# A nanobody at the strand and helix of a putative rRNA nuclease

The surface this nanobody covers is built around an exposed β-strand, with a helix alongside and loops at either end. It belongs to a putative pre-16S rRNA nuclease from Bacteriovoracales, possibly one domain of the full protein. Every structure and every change in binding described here comes from computation, and none has been measured.

Target: MNSPLPFHLETILAIDFGTKVTGIATYTPGSDPFPLLADRIINKGREQLIQAILERCEAEGVVHVVLGVPYLLDGKSSSMTEKVLKFGEQLKQAGVESLFFQDETLTTKEAEDRMLSSPRFNFKIDLKLIDSLSASIILEDFLSEKGHSF

Starting nanobody: QVQLVESGGGLVQAGGSLRLSCAASESTVSSYDMGWFRQAPGPEREFVATISGKRGRTYYRNSVKGRFTISRDNAKNTVYLQMNNMKPEDTAVYYCAASPPGWSIVEKNYDYWGQGTQVTVSS

Backbone model:
Amino acid sequence: MNSPLPFHLETILAIDFGTKVTGIATYTPGSDPFPLLADRIINKGREQLIQAILERCEAEGVVHVVLGVPYLLDGKSSSMTEKVLKFGEQLKQAGVESLFFQDETLTTKEAEDRMLSSPRFNFKIDLKLIDSLSASIILEDFLSEKGHSF
Amino acid sequence: QVQLVESGGGLVQAGGSLRLSCAASESTVSSYDMGWFRQAPGPEREFVATISGKRGRTYYRNSVKGRFTISRDNAKNTVYLQMNNMKPEDTAVYYCAASPPGWSIVEKNYDYWGQGTQVTVSS
């Protein structure tokens, strides 16, 4: 009942990697009530993307990075699965000291469904927010698997 | 309290194979993400392989991909590392580890560790 919140007061940044656009969301358990839609980063090259993430981590005091990893519906890896896992290794090599992978197969579709069913988004897909909402879903799933309730 | 015990280490010639086992206390293998790390002479342990607890997703250090396979047997609460086509560079103490916080390739995210088993690959 009174277990400490996982990652209490440690800021987490979740990444929804995309070859063109990458979504970012942040959350500090015990401080934030729910994940914050932080940003989207247009991918102009791998080095630029990594540096943008590192700069955001420093600016927000991020302790842990969670990278969503998409798999095929039958559970097999795809070429995108391999690209994302390799991107995670590149983040570690670039200086990310705490990195988790989160198995997320349908995150973009879930973000679209939330927008289409929500008056907050006027029942429309908002292309400026979809990538960061997808990142927030990755973060929600990661923490929910650790027993966190929002 | 989680306890992890490695076994199966030993001496093997280059090109040979060896299988490590990690017996875990309680239902650790199905509940936690598990990994293998190794330490050659030098200051730091390095990541070798990891397997996620719920869905069994795997990830490997690039230098061992295609040669090593991590697997588990939940009924025996045991994680394995099958090491094929071994090279002298694989010589190290191999450690089994468990990560309650999540699936990771980062040593500091692992809370529970075995005492290690020596693997030596001769030329």

Numbering runs sequentially along each chain, without an antibody scheme. The binder's CDR3 follows the target strand from Ser98 to Phe101, with binder Trp103 pairing backbone to backbone with Phe101. CDR2 reaches the target's Tyr71, Gly75, Leu85 and Asp103. Each candidate makes one or more swaps in the running best, which is initially the starting nanobody.

## CDR2 at the helix and the Tyr71 loop

The first candidate, Y59R, replaces a CDR2 tyrosine that rests against Leu85 on the target helix. Predicted affinity falls sharply, and the binder cannot be placed reliably. A flexible, charged side chain is probably a poor cover for leucine.

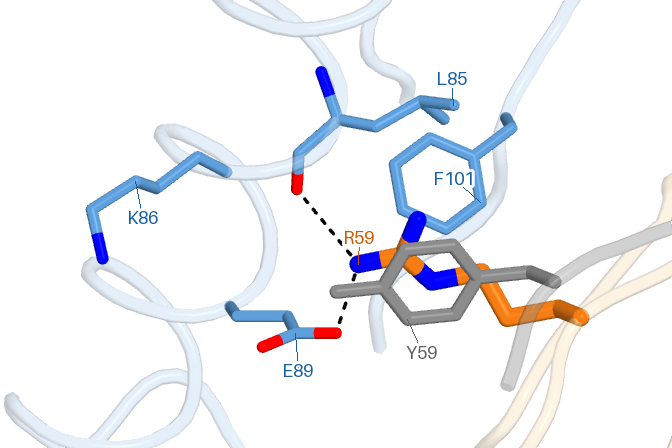
Y59R near target Leu85, Lys86, Glu89 and Phe101, with the old side chain gray, the new one orange and target residues blue. The close-ups each come from a single predicted structure, whose polar contacts are dashed; the discussion ignores those that don't recur across predictions.

Next come R57I and P100S. Binder Arg57 lies against target Tyr71 and Gly75, hydrogen-bonds to the Gly75 backbone and forms a salt bridge with Asp103; Pro100, in CDR3, only grazes target Lys146. Predicted affinity rises, and this becomes the running best. Ile57 keeps just the Tyr71 contact and Ser100 still grazes Lys146, while binder Arg55 gains Tyr71 and Trp103 gains Leu85. These new contacts may offset the lost bonds, but neither swap can be credited alone.

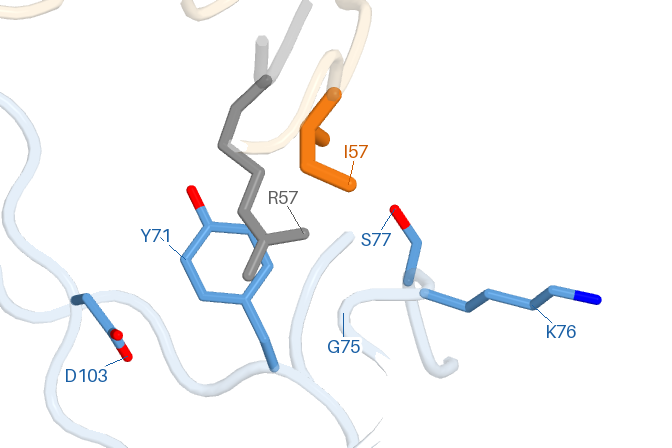
R57I beside target Tyr71, Gly75 and Asp103.

## CDR3 along the strand

I57E and N109L change the isoleucine touching target Tyr71 and a CDR3 asparagine that hydrogen-bonds to target Ser98 and the Leu99 backbone while touching Phe100. The candidate scores far below the running best, with no dependable pose. Leucine cannot make those side-chain bonds, and glutamate would bring negative charge near target Asp103; either could be responsible.

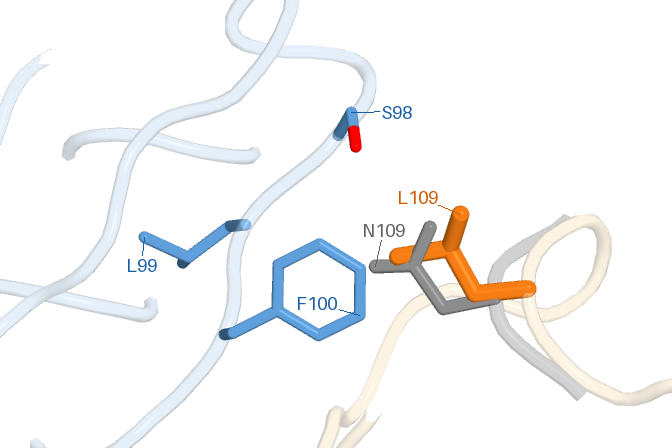
N109L beside target Ser98, Leu99 and Phe100.

Y59H, S100K and N109Y arrive together. Binder Tyr59 covers target Leu85 and now hydrogen-bonds to Glu89, Ser100 brushes Lys146, and Asn109 holds the strand. Predicted affinity is much lower, and the pose is uncertain. Possible causes include a smaller ring over Leu85, one lysine near another, and a bulky ring at the strand.

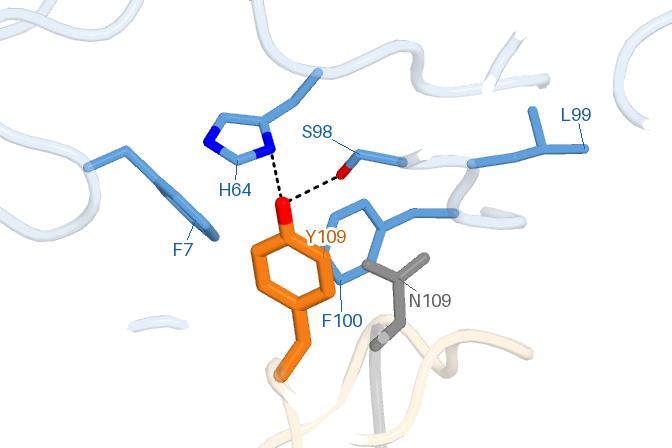
N109Y with target Phe7, His64, Ser98, Leu99 and Phe100.

G102L adds a side chain to a CDR3 glycine that lightly touches target Phe100, Phe142 and Lys146. Predicted affinity falls steeply, leaving no trustworthy pose. There may be no room for leucine, or the loop may need a backbone conformation that glycine adopts more easily.

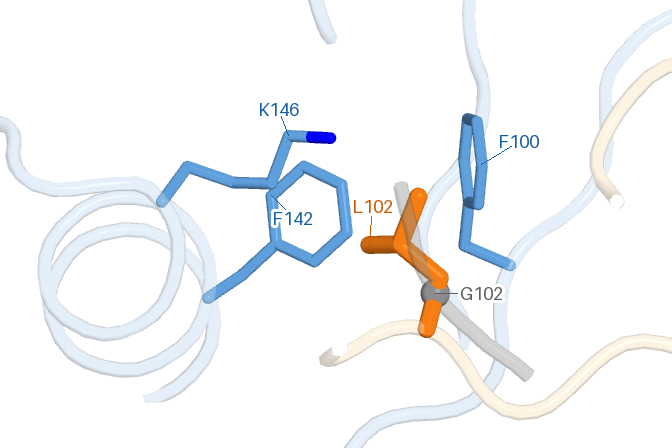
G102L among target Phe100, Phe142 and Lys146.

Binder Ile105 sits between helix and strand, against target Glu89, Lys92 and Phe101. With I105Q, predicted affinity is far lower and the complex is poorly defined. Although two of those neighbors are charged, their carbon stems and the phenyl ring probably form a greasy patch that suits an amide badly.

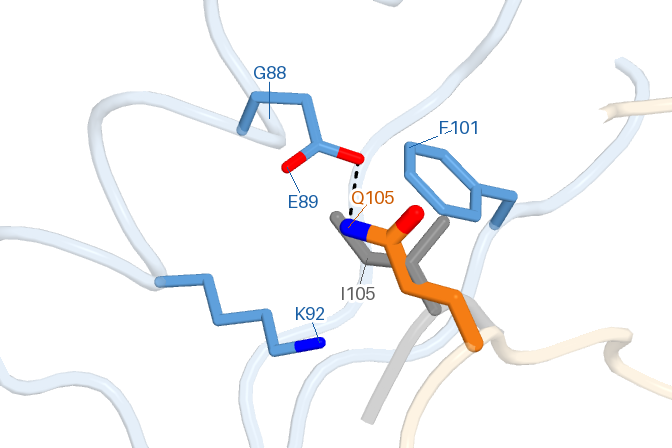
I105Q with target Gly88, Glu89, Lys92 and Phe101.

The following candidate combines I57P, S104P and N109E. Binder Ile57 touches target Tyr71, Ser104 hydrogen-bonds to the Leu99 backbone, and Asn109 bonds to Ser98 and Leu99. It scores well below the running best and finds no reliable pose. Proline restricts the backbone and has no hydrogen to donate, so the strand bonds may suffer, though the three effects cannot be separated.

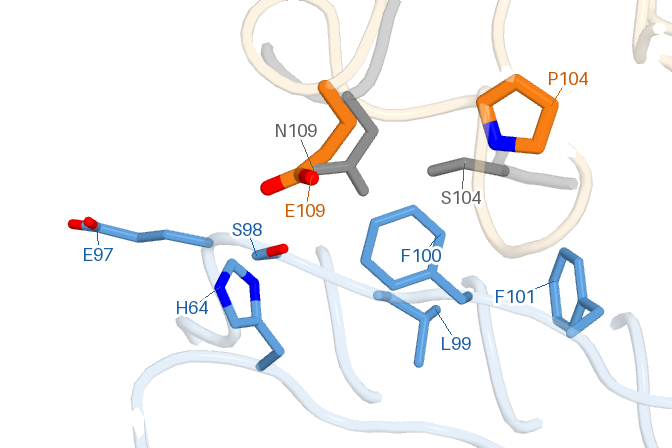
N109E and S104P, laid onto the earlier design's pose, along target Glu97 to Phe101.

D33N, I57R and P101A touch all three CDRs. Binder Asp33 has no steady target contact, Ile57 meets Tyr71, and Pro101 lies against target Phe7 and Phe100, with a backbone hydrogen bond to Lys146. Predicted affinity is higher, and all three swaps are carried forward. Arg57 recovers its bonds to Gly75 and Asp103, Ala101 keeps the proline's contacts, and Asn33 makes no steady contact. Binder Ser104 gains target Phe100, while the added contacts of Arg55 and Trp103 disappear. The restored salt bridge is a plausible contributor, but it is not isolated here.

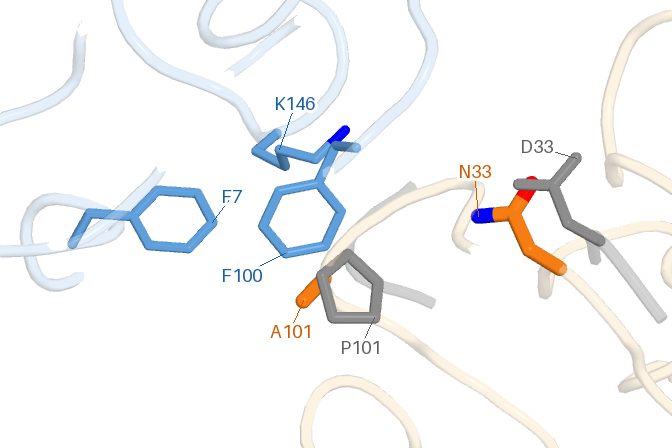
P101A and D33N, with target Phe7, Phe100 and Lys146.

S100N and S104L alter the binder serine skimming target Lys146 and the one that bonds to the Leu99 backbone and touches Phe100. Predicted affinity falls a long way, and no convincing pose emerges. Losing the small hydroxyl at 104 is a likely cause, although Asn100 may share the blame.

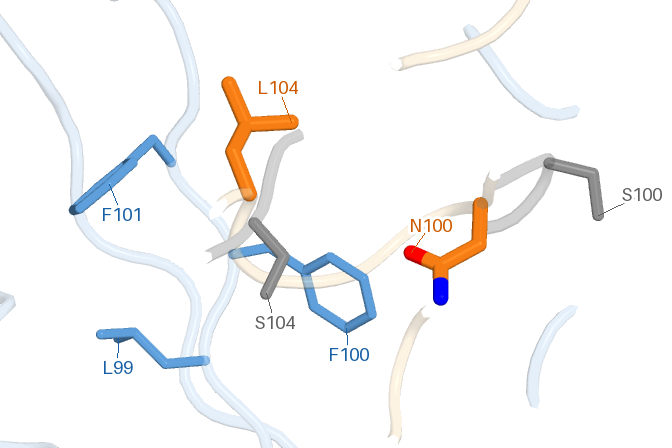
S100N and S104L, laid onto the earlier design's pose, near target Leu99, Phe100 and Phe101.

## The loop around Val96 and the Asp103 patch

G53S changes a CDR2 glycine with no steady contact, and V106Y a CDR3 valine touching target Lys92 and Leu99. The pair scores above the running best and takes its place. Tyr106 retains both contacts, spreads over Val96, Glu97 and Ser98, and hydrogen-bonds to the Val96 backbone. Binder Lys108 gains a bond to the Glu97 backbone and contact with Ser98, while Asn109 loses its Leu99 bond and some contact with Ser98. The larger ring probably helps, though Ser53, still without steady contact, could act indirectly.

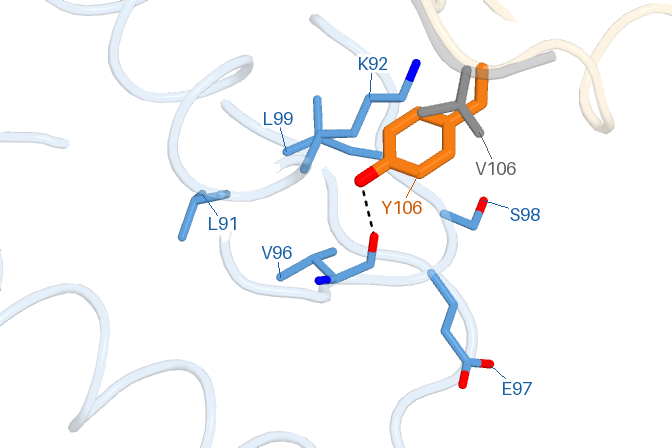
V106Y with target Lys92 and Val96 to Leu99.

R57Y and S104P replace the binder arginine bonded to target Gly75 and Asp103 and the serine bonded to Leu99. Predicted affinity is much lower, with the binder's position unresolved. Polar anchors in both loops go at once, and either loss might suffice.

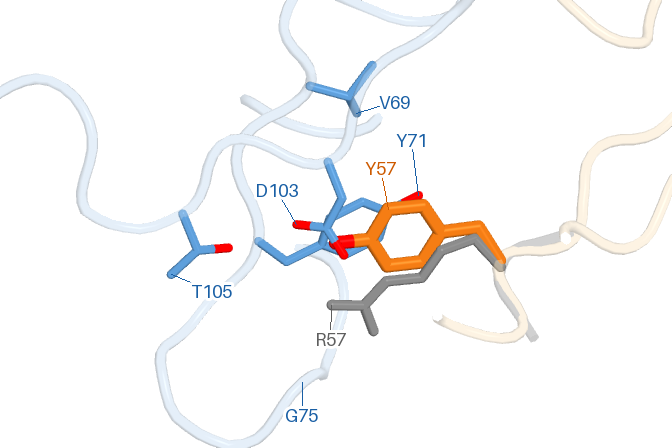
R57Y, laid onto the earlier design's pose, near target Tyr71, Gly75 and Asp103.

R57G, Y59N and Y106A shrink three binder side chains, which respectively hold target Asp103, cover Leu85 and span Lys92 and Val96 to Leu99. Predicted affinity falls heavily, and no pose is dependable. Too much contact surface has probably been removed, but the cost of each swap is unknown.

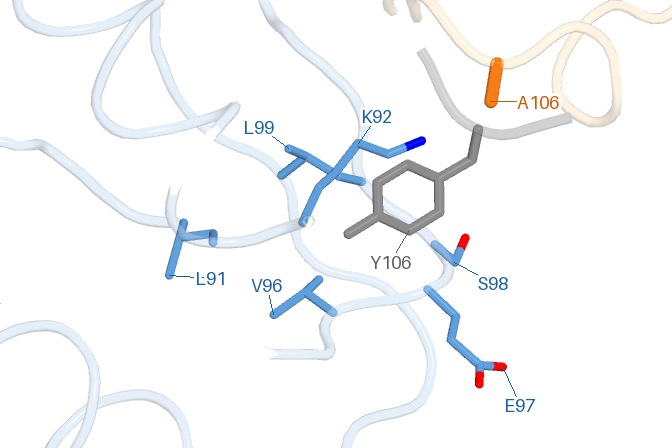
Y106A with target Lys92 and Val96 to Leu99.

Y106L alone changes the ring that lies across that same stretch and bonds to target Val96. This candidate scores far below the running best and cannot be positioned with confidence. Leucine lacks tyrosine's reach and broad face. Valine did support a pose in earlier designs, so size alone does not explain the result; shape or the surrounding swaps may matter.

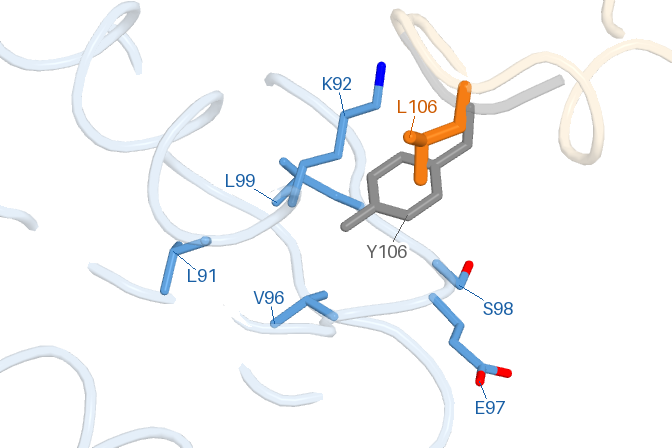
Y106L beside target Leu91, Lys92, Val96 and Leu99.

R57I is now tried by itself, replacing the arginine that touches target Tyr71 and bonds to Gly75 and Asp103. Predicted affinity is far lower. Ile57 touches Tyr71 and Asp103 but makes neither bond. Binder Arg55 finds hydrogen bonds to target Leu72, Leu73 and Thr105, while Ile105 loses its Glu89 contact and its bond to Lys92. Arginine's charge and bonds appear valuable in this design. The earlier gain with isoleucine may have come from P100S or depended on different surroundings.

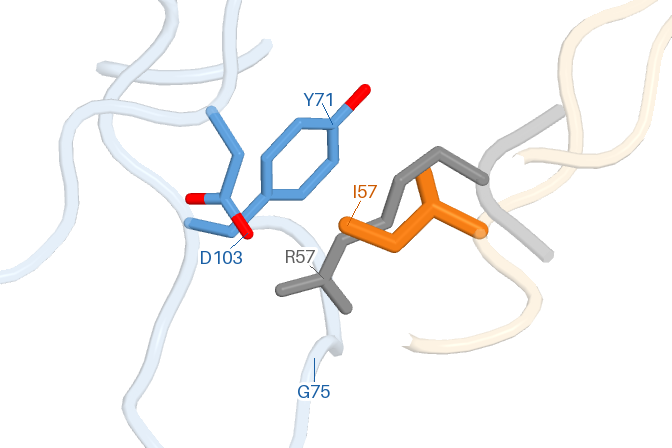
R57I with target Tyr71, Gly75 and Asp103.

## The Phe7 edge and the helix face

A101R lengthens a CDR3 alanine that by now touches only target Phe100. Predicted affinity rises, making this the running best. Arg101 lies against Phe7 and Phe100 and forms a salt bridge with target Glu10. It probably suits the site because its long stem can cover the rings while its charged tip reaches the acid.

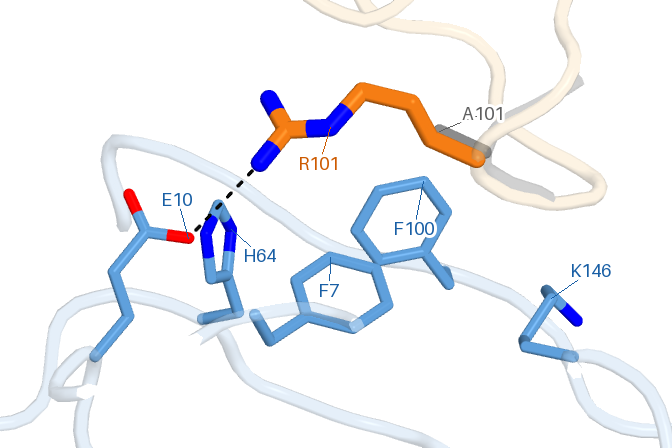
A101R with target Phe7, Glu10 and Phe100.

R57N and I105Y change the binder arginine at target Tyr71, Gly75 and Asp103 and the isoleucine against Glu89 and Lys92. The candidate scores below the running best. Asn57 touches Tyr71 and hydrogen-bonds to Asp103, while Tyr105 meets Glu89, Lys92 and Phe101 and bonds to the Leu85 backbone. Binder Ser52 and Tyr59 also bond to Asp103, but Tyr59 releases Glu89, and the salt bridges of Arg55, Arg57 and Arg101 are all gone. Neutral hydrogen bonds may not repay those losses.

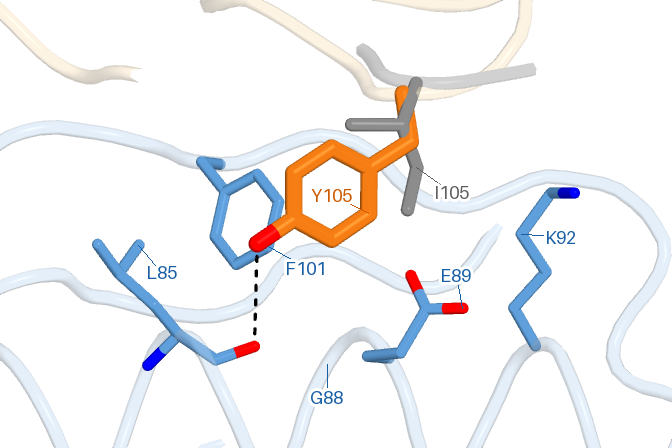
I105Y with target Leu85, Glu89, Lys92 and Phe101.

Y59L and Y106W replace the binder tyrosines at target Leu85 and Glu89 and around Val96. Predicted affinity is about the same, so the running best stays. Leu59 touches Leu85 and Phe101, and Trp106 shifts toward the helix, contacting Gly88, Glu89, Lys92, Leu99 and Phe101. Both tyrosine hydrogen bonds vanish, as do those from binder Arg57 to Gly75 and Ser104 to Leu99. Fresh contacts, including binder Lys54 with target Glu145 and Thr58 and Trp103 with Tyr71, may balance the losses.

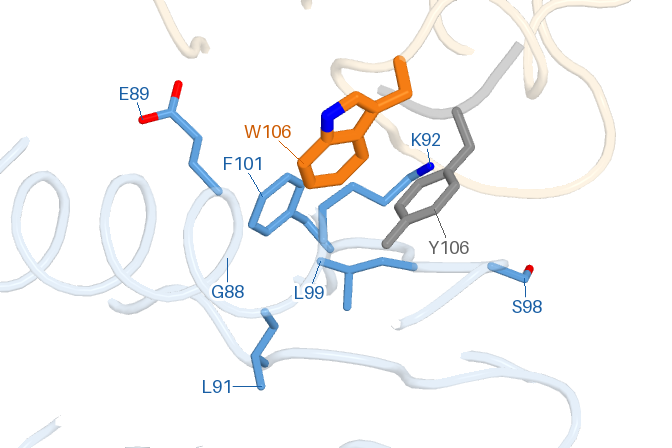
Y106W with target Gly88, Glu89, Lys92, Leu99 and Phe101.

Y59F removes only the hydroxyl from the binder ring that covers target Leu85 and bonds to Glu89. Predicted affinity hardly moves, and tyrosine is kept. Phe59 rests against both residues, suggesting that nonpolar cover matters more here than the hydrogen bond.

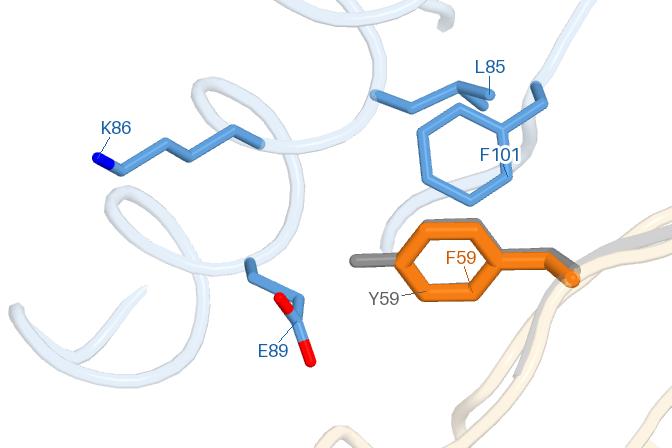
Y59F with target Leu85, Lys86, Glu89 and Phe101.

## The whole interface

The best design overall is the A101R candidate, which differs from the start by D33N, G53S, P100S, P101R and V106Y. Its predicted affinity is far higher than the starting nanobody's, and its interface is modelled with confidence.

Final nanobody: QVQLVESGGGLVQAGGSLRLSCAASESTVSSYNMGWFRQAPGPEREFVATISSKRGRTYYRNSVKGRFTISRDNAKNTVYLQMNNMKPEDTAVYYCAASSRGWSIYEKNYDYWGQGTQVTVSS

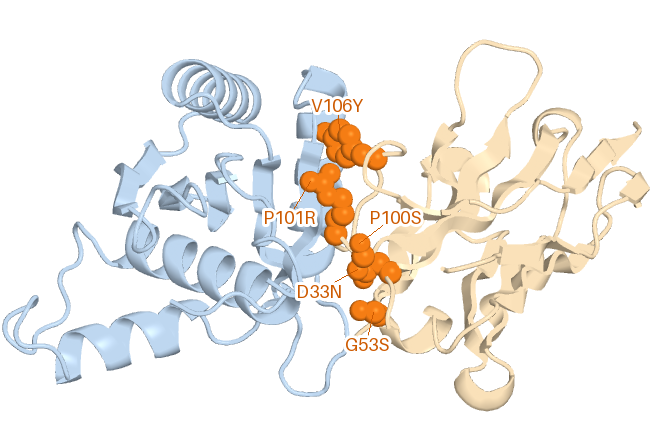
The final complex, with the target pale blue, the binder pale orange and side chains that differ from the start as orange spheres.

The predictions favor a CDR3 that follows the target strand, with binder Trp103 paired to Phe101, glycine at 102, and small polar residues at 104 and 109, though those two were changed only alongside other swaps. On the helix side, they favor nonpolar cover from binder 59 over target Leu85, isoleucine at 105 against Glu89 and Lys92, and a large aromatic at 106, where tyrosine reaches the Val96 backbone. At the two ends, they favor positive charge: binder Arg55 and Arg57 for target Asp103, and Arg101 for Glu10.

They argue against arginine at 59, bulk at 102, glutamine at 105, leucine at 106 and giving up Arg57 in the finished interface. Proline at 104 is also best avoided, although the evidence comes only from combined swaps.